Designing an antibody against a DUF7693 domain-containing protein

How does an antibody grip a surface made mostly of charged and polar side chains? This site on a DUF7693 domain-containing protein mixes arginines with acidic residues across helices and loops, and offers little hydrophobic surface. A binder has to compete with water for these groups while accommodating charges of both signs.

Target sequence: MTHRRSPNARDVYQCLRNVALGVHHLEVAARRDGGLIDVGIQGWQLTLALDTEGLAHCVRCQAPDGEQAGLEHWQRYGTNPADLLSLWERTQLERLLAP

Starting antibody Fv: VH: QVQLQQSGPRLVRPSQTLSLTCAISGDSVSNGKVAWSWIRQSPSRGLEWLGRTYYLSSWINDYAVSVKSRITVNPDTSRNQFTLQLNSVTPEDTALYYCARLPLDEDEYTFDYWGQGTLVTVSS VL: QSALTQPASVSGSPGQSITISCTGTSSVDIDDDDLSWYQQHPDKAPKVLLYDVSKRPSGVSSRFSGSKSGNTASLTISGLQAEDQADYHCSSWAGSTLYVFGGGTKLTVL

Co-folded model of the target and the binder:
Amino acid sequence: MTHRRSPNARDVYQCLRNVALGVHHLEVAARRDGGLIDVGIQGWQLTLALDTEGLAHCVRCQAPDGEQAGLEHWQRYGTNPADLLSLWERTQLERLLAP
Amino acid sequence: QVQLQQSGPRLVRPSQTLSLTCAISGDSVSNGKVAWSWIRQSPSRGLEWLGRTYYLSSWINDYAVSVKSRITVNPDTSRNQFTLQLNSVTPEDTALYYCARLPLDEDEYTFDYWGQGTLVTVSS
Amino acid sequence: QSALTQPASVSGSPGQSITISCTGTSSVDIDDDDLSWYQQHPDKAPKVLLYDVSKRPSGVSSRFSGSKSGNTASLTISGLQAEDQADYHCSSWAGSTLYVFGGGTKLTVL
């Protein structure tokens, strides 16, 4: 596997997991209408969607190497980065994302 | 070993609903690691993907734009099967219909098991 | 028309090698991760030959190989045998169009 490719759901999940574990810092870059939050994590850029139930899904990402992915890419494989989070990991991230 | 067994009528009149069933053995329709798909084949259009259903915290459907307004794919967990319903058929829906399994895995993303096919003729 | 273009037919003699192409249209880039090839004999369902451009499932002969260059994938069949006479289809994920197949290629073994 030598071809650079779009980040899969697991790549983004590992990025989020490191934040939940306290290994990496999450910086909120913007809070937008519709519950969208733009965050930076060790060179990753993510857009996360929150609803009344909490963190719903990752909408879009850009990896440090510049590769991008979004909902349509992960839909191919029937998944989303947020779906891979354990309840504990999700709870930690939701606390960091709270206003 | 996974096997997909199709059933359903072979003749449907225009404007009626085409309904087909795909029974699964060797796997579960609720297996969240795969999608259950319908594909048809005709001389004029070749192989044409129609849609799929899969479980991700709820049942999700994806449908081809060409049939999205008329298609429904439903799982049936109690009978371990899934169905195709195609409403308002015309003679252009005459085709050989297949069900197929698609692993939702980037390392195995291909239709690995197919049903035997059901030729459906839409004619008055 | 199909989002993936294949030649309508190809032919070869036993023992020869042949190649079948699959080219994305101007609106479709062929995906290295999700391009597949299927073999279909008359009155049978398609059977996967290759996925991820070049990977063979268990039980598929090494006579079948795949490659990609630019926006064209190729299926090569070496040591052509009479039983290889069949239809061959490529497929790829196509973004918002979801999943697409090529128009198919009829291989005749002379």

The structures and outcomes described here come from a computational model, so they are plausible predictions that no experiment has checked. Residues are numbered sequentially along each chain. Each mutant is made from, and compared with, the best design so far, called the incumbent.

1. Problem: Neither light Val28 nor light Asp33, both in CDR-L1, keeps steady contact with the target. What do Val28Phe and Asp33Glu do together? Solution: Predicted affinity falls sharply, and the mutant cannot be placed reliably on the target. The larger side chains may disturb the loop, but the blame cannot be assigned to either substitution.

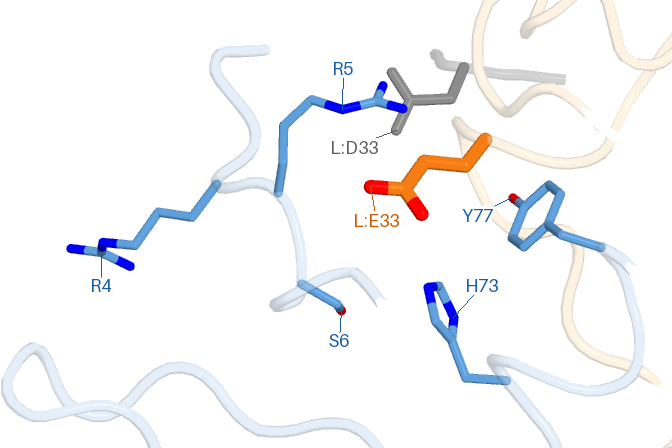
Light Asp33Glu is shown with the old side chain gray, the new one orange, and target Arg4, Arg5, Ser6, His73 and Tyr77 blue. These views use one predicted model apiece and draw its polar contacts as dashes; the text follows the consensus of the predictions, so the two can differ.

2. Problem: Light Trp93 in CDR-L3 rests against target Arg76. How does Trp93Glu fare? Solution: It scores far below the incumbent, with no dependable binding geometry. Although glutamate can pair with arginine, a negative charge may be unwelcome here, near target Glu72, and the ring's packing is also removed.

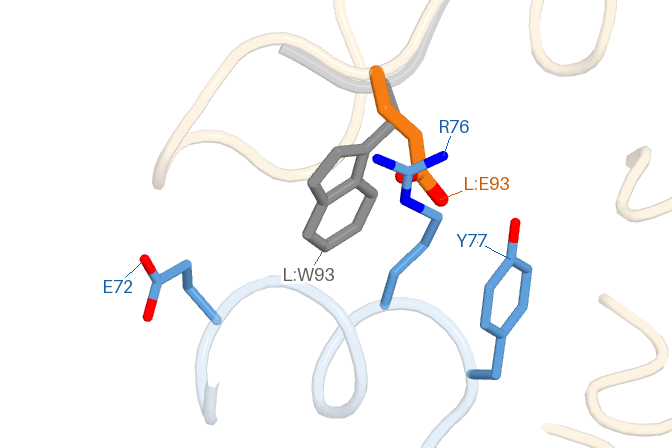
Light Trp93Glu is overlaid on the earlier pose, with target Glu72, Arg76 and Tyr77.

3. Problem: Heavy Leu56 in CDR-H2 lies against target Thr79 and Asp83. What follows from Leu56Lys? Solution: Predicted binding is improved, and this mutant becomes the incumbent. The lysine contacts target Gly78 instead. A flexible, charged side chain probably suits these polar surroundings better than leucine, though no salt bridge to target Asp83 appears.

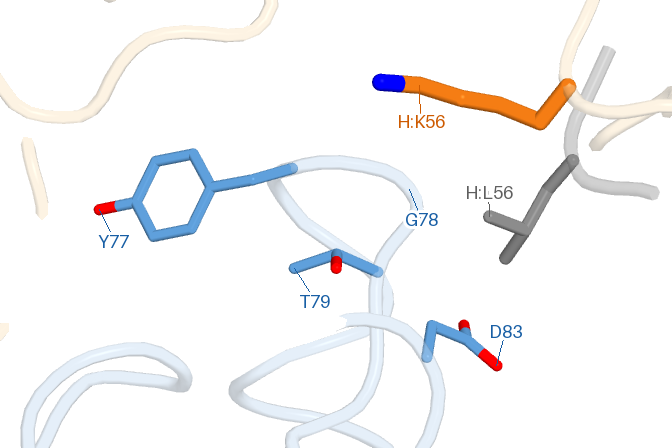
Heavy Leu56Lys is shown with target Tyr77, Gly78, Thr79 and Asp83.

4. Problem: Light Asp52 in CDR-L2 only grazes target Arg5. Does removing its charge with Asp52Met matter? Solution: Predicted binding is essentially unchanged, so the aspartate stays. Methionine makes the same marginal contact, suggesting that the charge contributes little in this design.

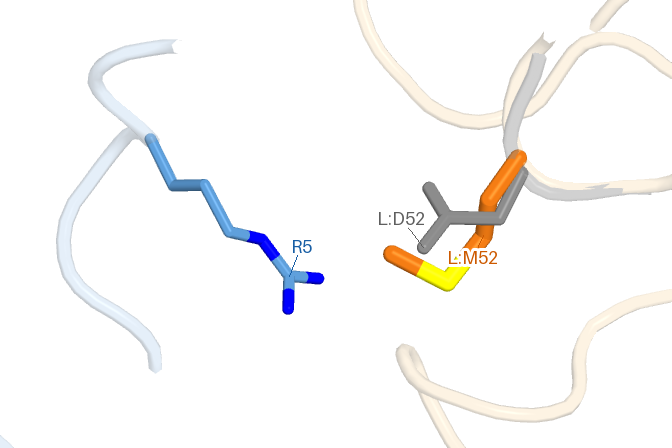
Light Asp52Met is shown beside target Arg5.

5. Problem: Heavy Tyr54 in CDR-H2 covers target Gly78. What happens when Tyr54Phe removes its hydroxyl? Solution: The mutant scores about level with the incumbent and is set aside. Phenylalanine covers the same glycine, whose lack of a side chain lets a ring approach the backbone. The ring seems sufficient for this contact.

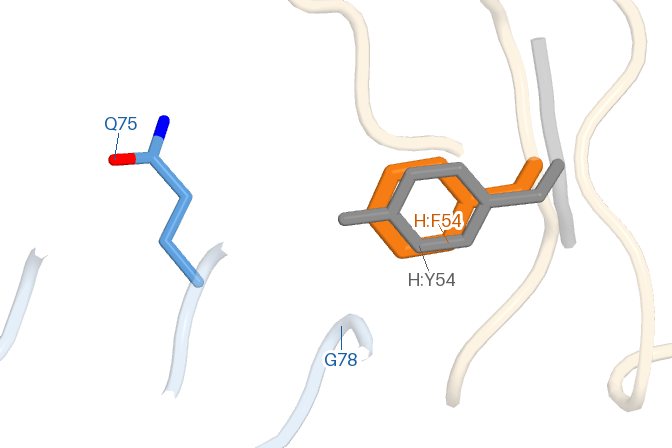
Heavy Tyr54Phe is shown with target Gln75 and Gly78.

6. Problem: In the incumbent, light Trp93 hydrogen-bonds to the backbone of target Glu72 and lies against target Gln75 and Arg76. What does Trp93Gln do? Solution: Predicted affinity holds roughly steady, and tryptophan is retained. Glutamine keeps only the Arg76 contact, and light Asp34 loses its packing against target Tyr77. The contacts do not explain why this costs so little, but the contrast with similarly sized glutamate points to charge as the trouble in mutant 2.

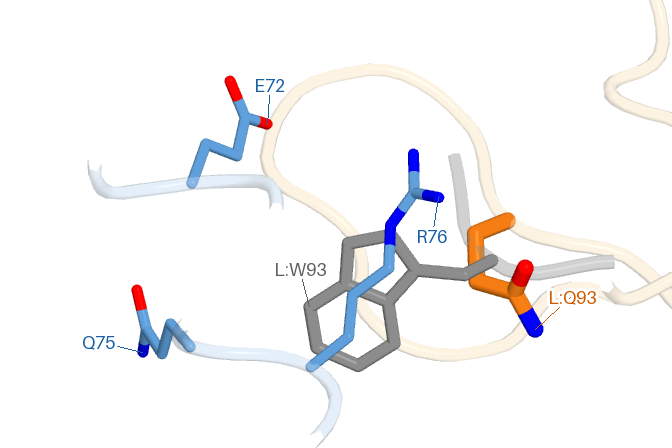
Light Trp93Gln is shown with target Glu72, Gln75 and Arg76.

7. Problem: Heavy Glu106 in CDR-H3 contacts target Arg5, Asn8 and Tyr77, with a hydrogen bond to the asparagine. What is the effect of Glu106Gly? Solution: The result is a large predicted loss, and the model finds no convincing complex. Glycine has no side chain to span these residues and may also loosen the loop.

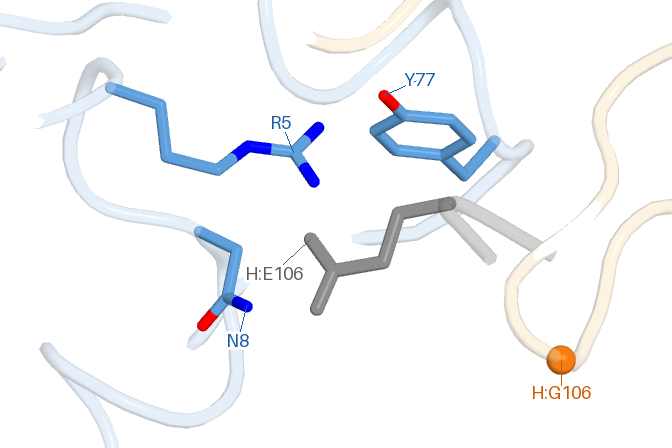
Heavy Glu106Gly is overlaid on the earlier pose, with target Arg5, Asn8 and Tyr77.

8. Problem: Light Asp32 in CDR-L1 brushes target His3, Arg5 and Ser6. Does lengthening it with Asp32Glu make a difference? Solution: There is no clear predicted gain or loss, and the incumbent stands. Glutamate brushes only Arg5, so its extra reach apparently finds no firm partner.

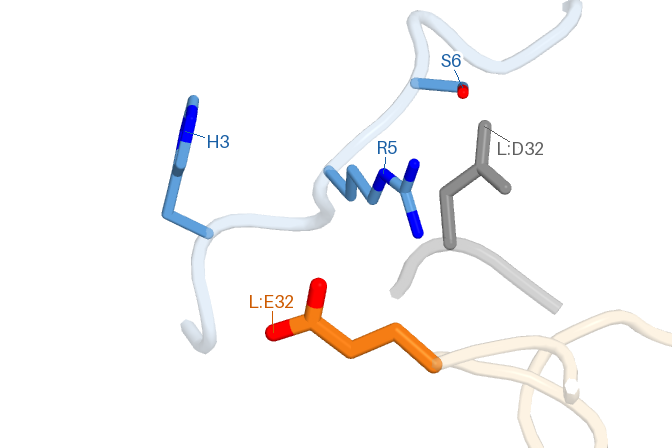
Light Asp32Glu is shown with target His3, Arg5 and Ser6.

9. Problem: Heavy Leu104 in CDR-H3 presses against target Tyr77. How does Leu104Tyr compare? Solution: The mutant is predicted to bind far more weakly, and its placement is uncertain. Aromatic rings can pack well together, but a longer, rigid side chain probably does not fit the space that leucine fills.

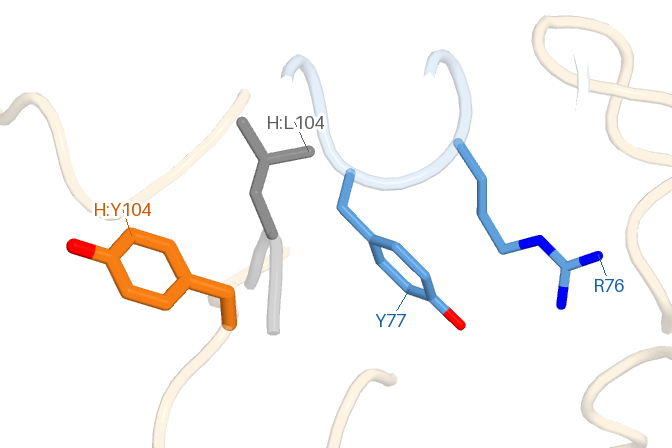
Heavy Leu104Tyr is overlaid on the earlier pose, with target Arg76 and Tyr77.

10. Problem: Light Asp52 sits just within reach of target Arg5. What if Asp52Gly removes the side chain altogether? Solution: Predicted affinity hardly moves, and the substitution is not kept. Glycine makes no lasting target contact. As with methionine, the result suggests that little depends on this position in the incumbent.

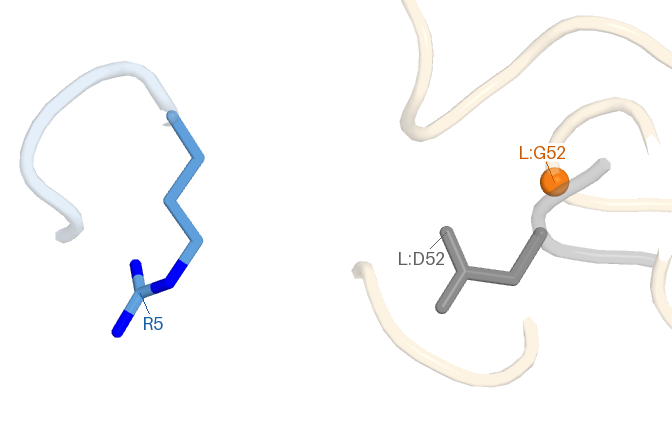
Light Asp52Gly is shown with target Arg5.

11. Problem: Light Asp32 has only glancing contact with target His3, Arg5 and Ser6. What comes of Asp32Ser? Solution: The mutant scores about the same, so the incumbent remains. Serine grazes only His3. Elsewhere, heavy Lys56 gains a hydrogen bond to the backbone of target Gly78, and light Ser96 meets target Glu72. Extra contacts evidently need not add up to a predicted gain.

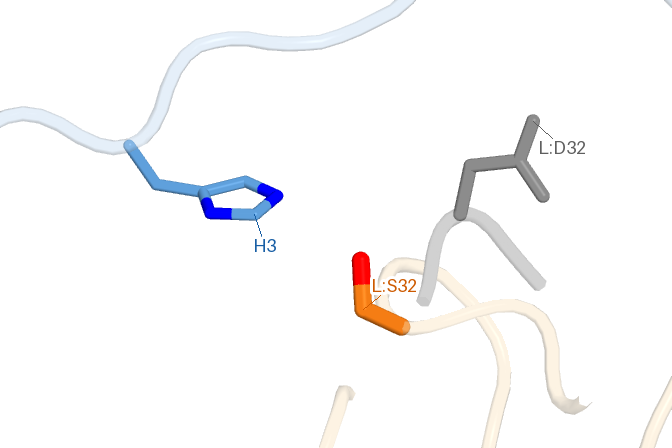
Light Asp32Ser is shown near target His3, with the old binder overlaid on the new pose.

12. Problem: Light Leu98 in CDR-L3 skims target Gln75. What does the more polar Leu98His do? Solution: Predicted binding is about unchanged, and leucine stays. Histidine forms no steady contact, probably because the position lies at the rim of the interface.

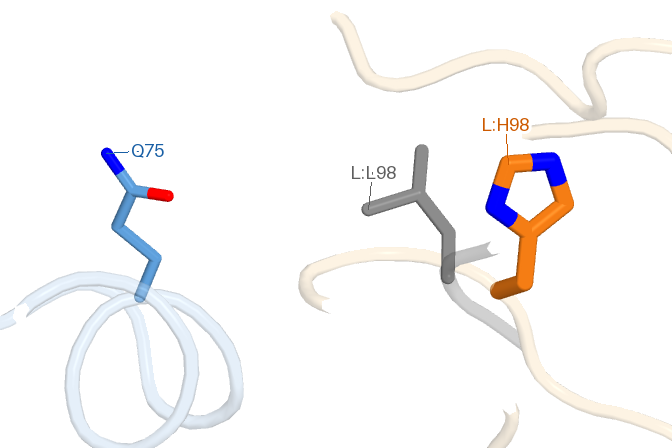
Light Leu98His is shown with target Gln75.

13. Problem: Heavy Tyr109 in CDR-H3 lies against target Arg76 and Tyr77 and hydrogen-bonds to the arginine's backbone. How does Tyr109Glu fare? Solution: Predicted binding is greatly reduced, leaving no trustworthy arrangement to inspect. Glutamate likely cannot replace either the ring's surface or its hydrogen-bond donor, even with a positive charge nearby.

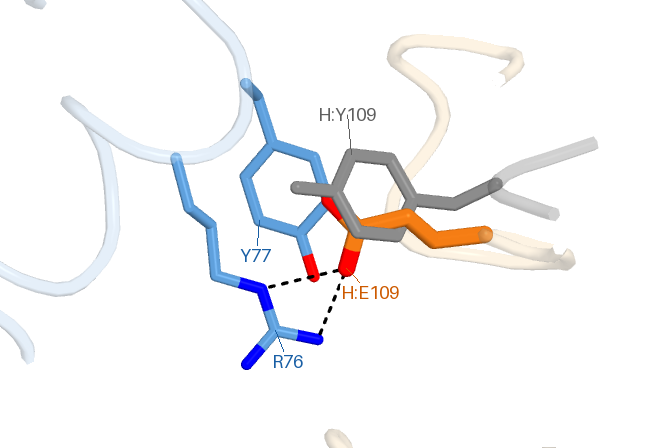
Heavy Tyr109Glu is shown with target Arg76 and Tyr77.

14. Problem: Heavy Leu104 sits against target Tyr77. What happens when Leu104Ile exchanges it for its isomer? Solution: Predicted affinity falls steeply, and no reliable complex emerges. Isoleucine is similarly hydrophobic but branches nearer the backbone. Together with the tyrosine mutant, this suggests that the position depends on exact shape.

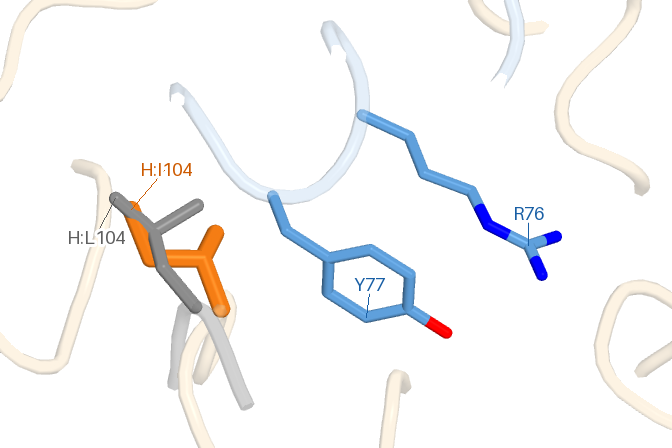
Heavy Leu104Ile is shown with target Arg76 and Tyr77.

15. Problem: Light Asp33 makes slight contact with target Arg76 in the incumbent. What is the effect of Asp33Pro? Solution: The mutant scores roughly even and is not carried forward. Proline lightly touches target Arg5 instead. The loop appears to tolerate both losing this acid and gaining a backbone constraint.

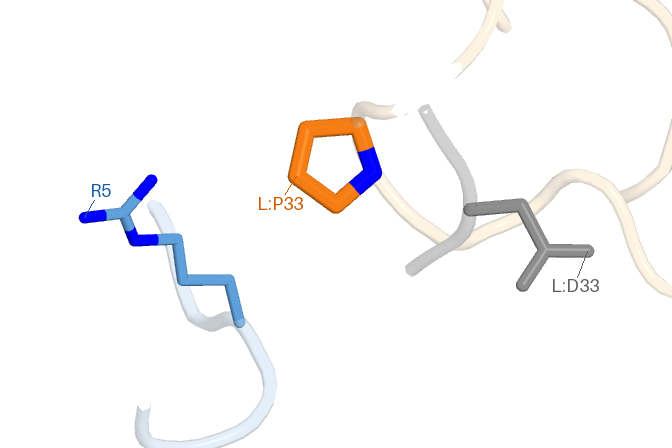
Light Asp33Pro is shown near target Arg5, with the old binder overlaid on the new pose.

16. Problem: Light Trp93 contacts target Gln75, Arg76 and the backbone of Glu72. How does a smaller ring, Trp93Tyr, compare? Solution: It is predicted to bind about as tightly, and tryptophan stays. Tyrosine preserves the Glu72 hydrogen bond and the Arg76 packing. All the tolerated residues here are neutral and lie against that arginine, which may be the main requirement.

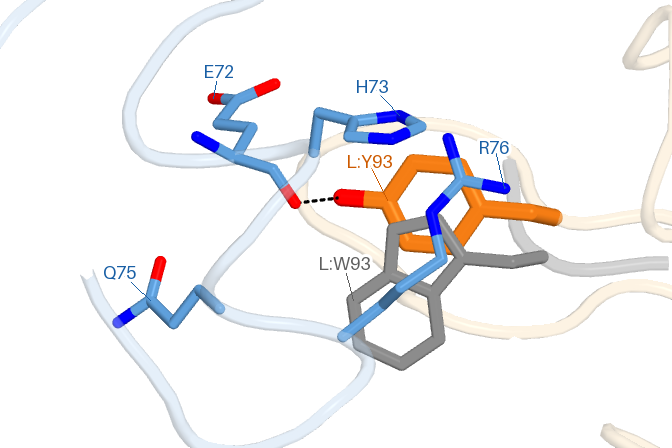
Light Trp93Tyr is shown with target Glu72, His73, Gln75 and Arg76.

17. Problem: Heavy Tyr54 covers target Gly78, while light Asp33 grazes target Arg76. What do heavy Tyr54Phe and light Asp33Arg do together? Solution: Predicted affinity rises, and both substitutions enter the incumbent. Phenylalanine keeps the Gly78 contact. Light Arg33 lies along target Arg5 and Asn8 and hydrogen-bonds to the backbone of target Ser6, while heavy Glu106 gains a hydrogen bond to the backbone of target Ala9. Since Tyr54Phe alone changes little, the arginine is the likely source of the gain, its reach apparently outweighing the repulsion from target Arg5.

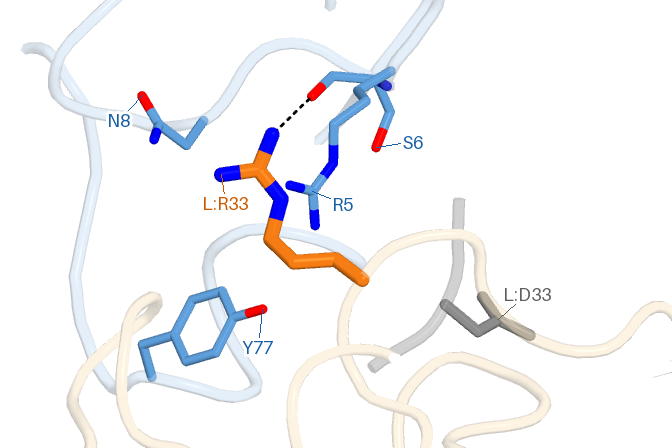
Light Asp33Arg is shown with target Arg5, Ser6, Asn8 and Tyr77, the old binder overlaid on the new pose.

18. Problem: Heavy Thr110 in CDR-H3 has no consistent contact with the target. What follows from Thr110Pro? Solution: The mutant scores far above the incumbent and replaces it. Proline itself only brushes target Arg76, but the contacts around it shift. Heavy Leu102 now packs against that arginine, heavy Arg52 comes close to it despite their like charges, and heavy Lys56 hydrogen-bonds to target Thr79. Heavy Tyr109 loses its packing and hydrogen bond with target Arg76, and heavy Glu106 loses its bond to target Ala9. These exchanges do not by themselves explain so large a gain. Proline may act indirectly, holding CDR-H3 in a shape that suits the site.

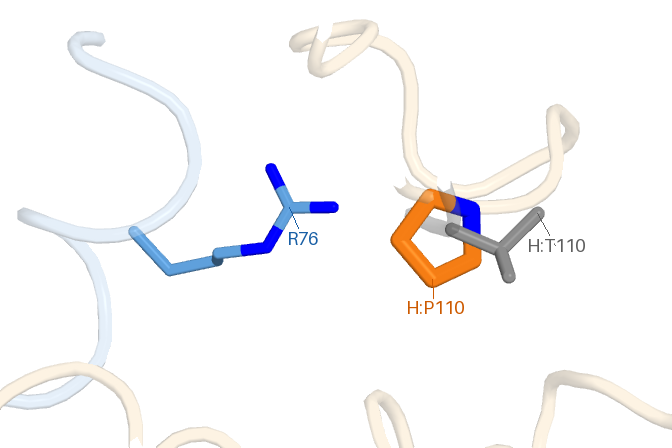
Heavy Thr110Pro is shown with target Arg76.

The best design overall carries heavy Tyr54Phe, Leu56Lys and Thr110Pro with light Asp33Arg, and is predicted to bind far more tightly than the starting antibody.

Final sequence: VH: QVQLQQSGPRLVRPSQTLSLTCAISGDSVSNGKVAWSWIRQSPSRGLEWLGRTFYKSSWINDYAVSVKSRITVNPDTSRNQFTLQLNSVTPEDTALYYCARLPLDEDEYPFDYWGQGTLVTVSS VL: QSALTQPASVSGSPGQSITISCTGTSSVDIDDRDLSWYQQHPDKAPKVLLYDVSKRPSGVSSRFSGSKSGNTASLTISGLQAEDQADYHCSSWAGSTLYVFGGGTKLTVL

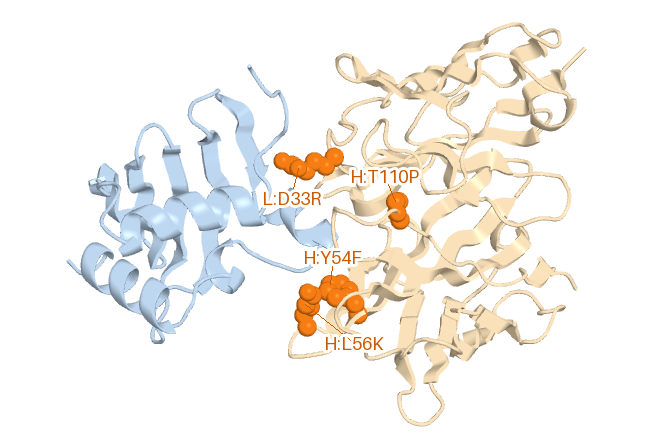
The whole final complex shows the target in pale blue and the binder in pale orange, with side chains that differ from the start as orange spheres.

The predictions favor a binder built around target Arg76 and Tyr77. In the confidently modelled final complex, light Asp34 forms a salt bridge with the arginine, the backbone of heavy Pro103 hydrogen-bonds to it, and heavy Leu102, light Trp93 and light Tyr99 pack around it. Heavy Arg52 and Asp62 add hydrogen bonds at neighbouring target Gln75. Against target Tyr77, the preferred residues are leucine at heavy 104 and glutamate at heavy 106, which also reaches target Asn8 and Arg10.

Around this core, the model favors proline at heavy 110, lysine at heavy 56 and probably arginine at light 33. Either tested ring serves at heavy 54, and tryptophan, tyrosine or glutamine at light 93. Light 32, 52 and 98 tolerate the substitutions tried, although light Asp32 and Asp52 engage the target more closely in the final complex.

The predictions argue against reshaping heavy Leu104, stripping the side chain from heavy Glu106, or combining light Val28Phe with Asp33Glu. They also disfavor glutamate at light 93 or heavy 109: a nearby target arginine is not reason enough to trade a packing side chain for an acid.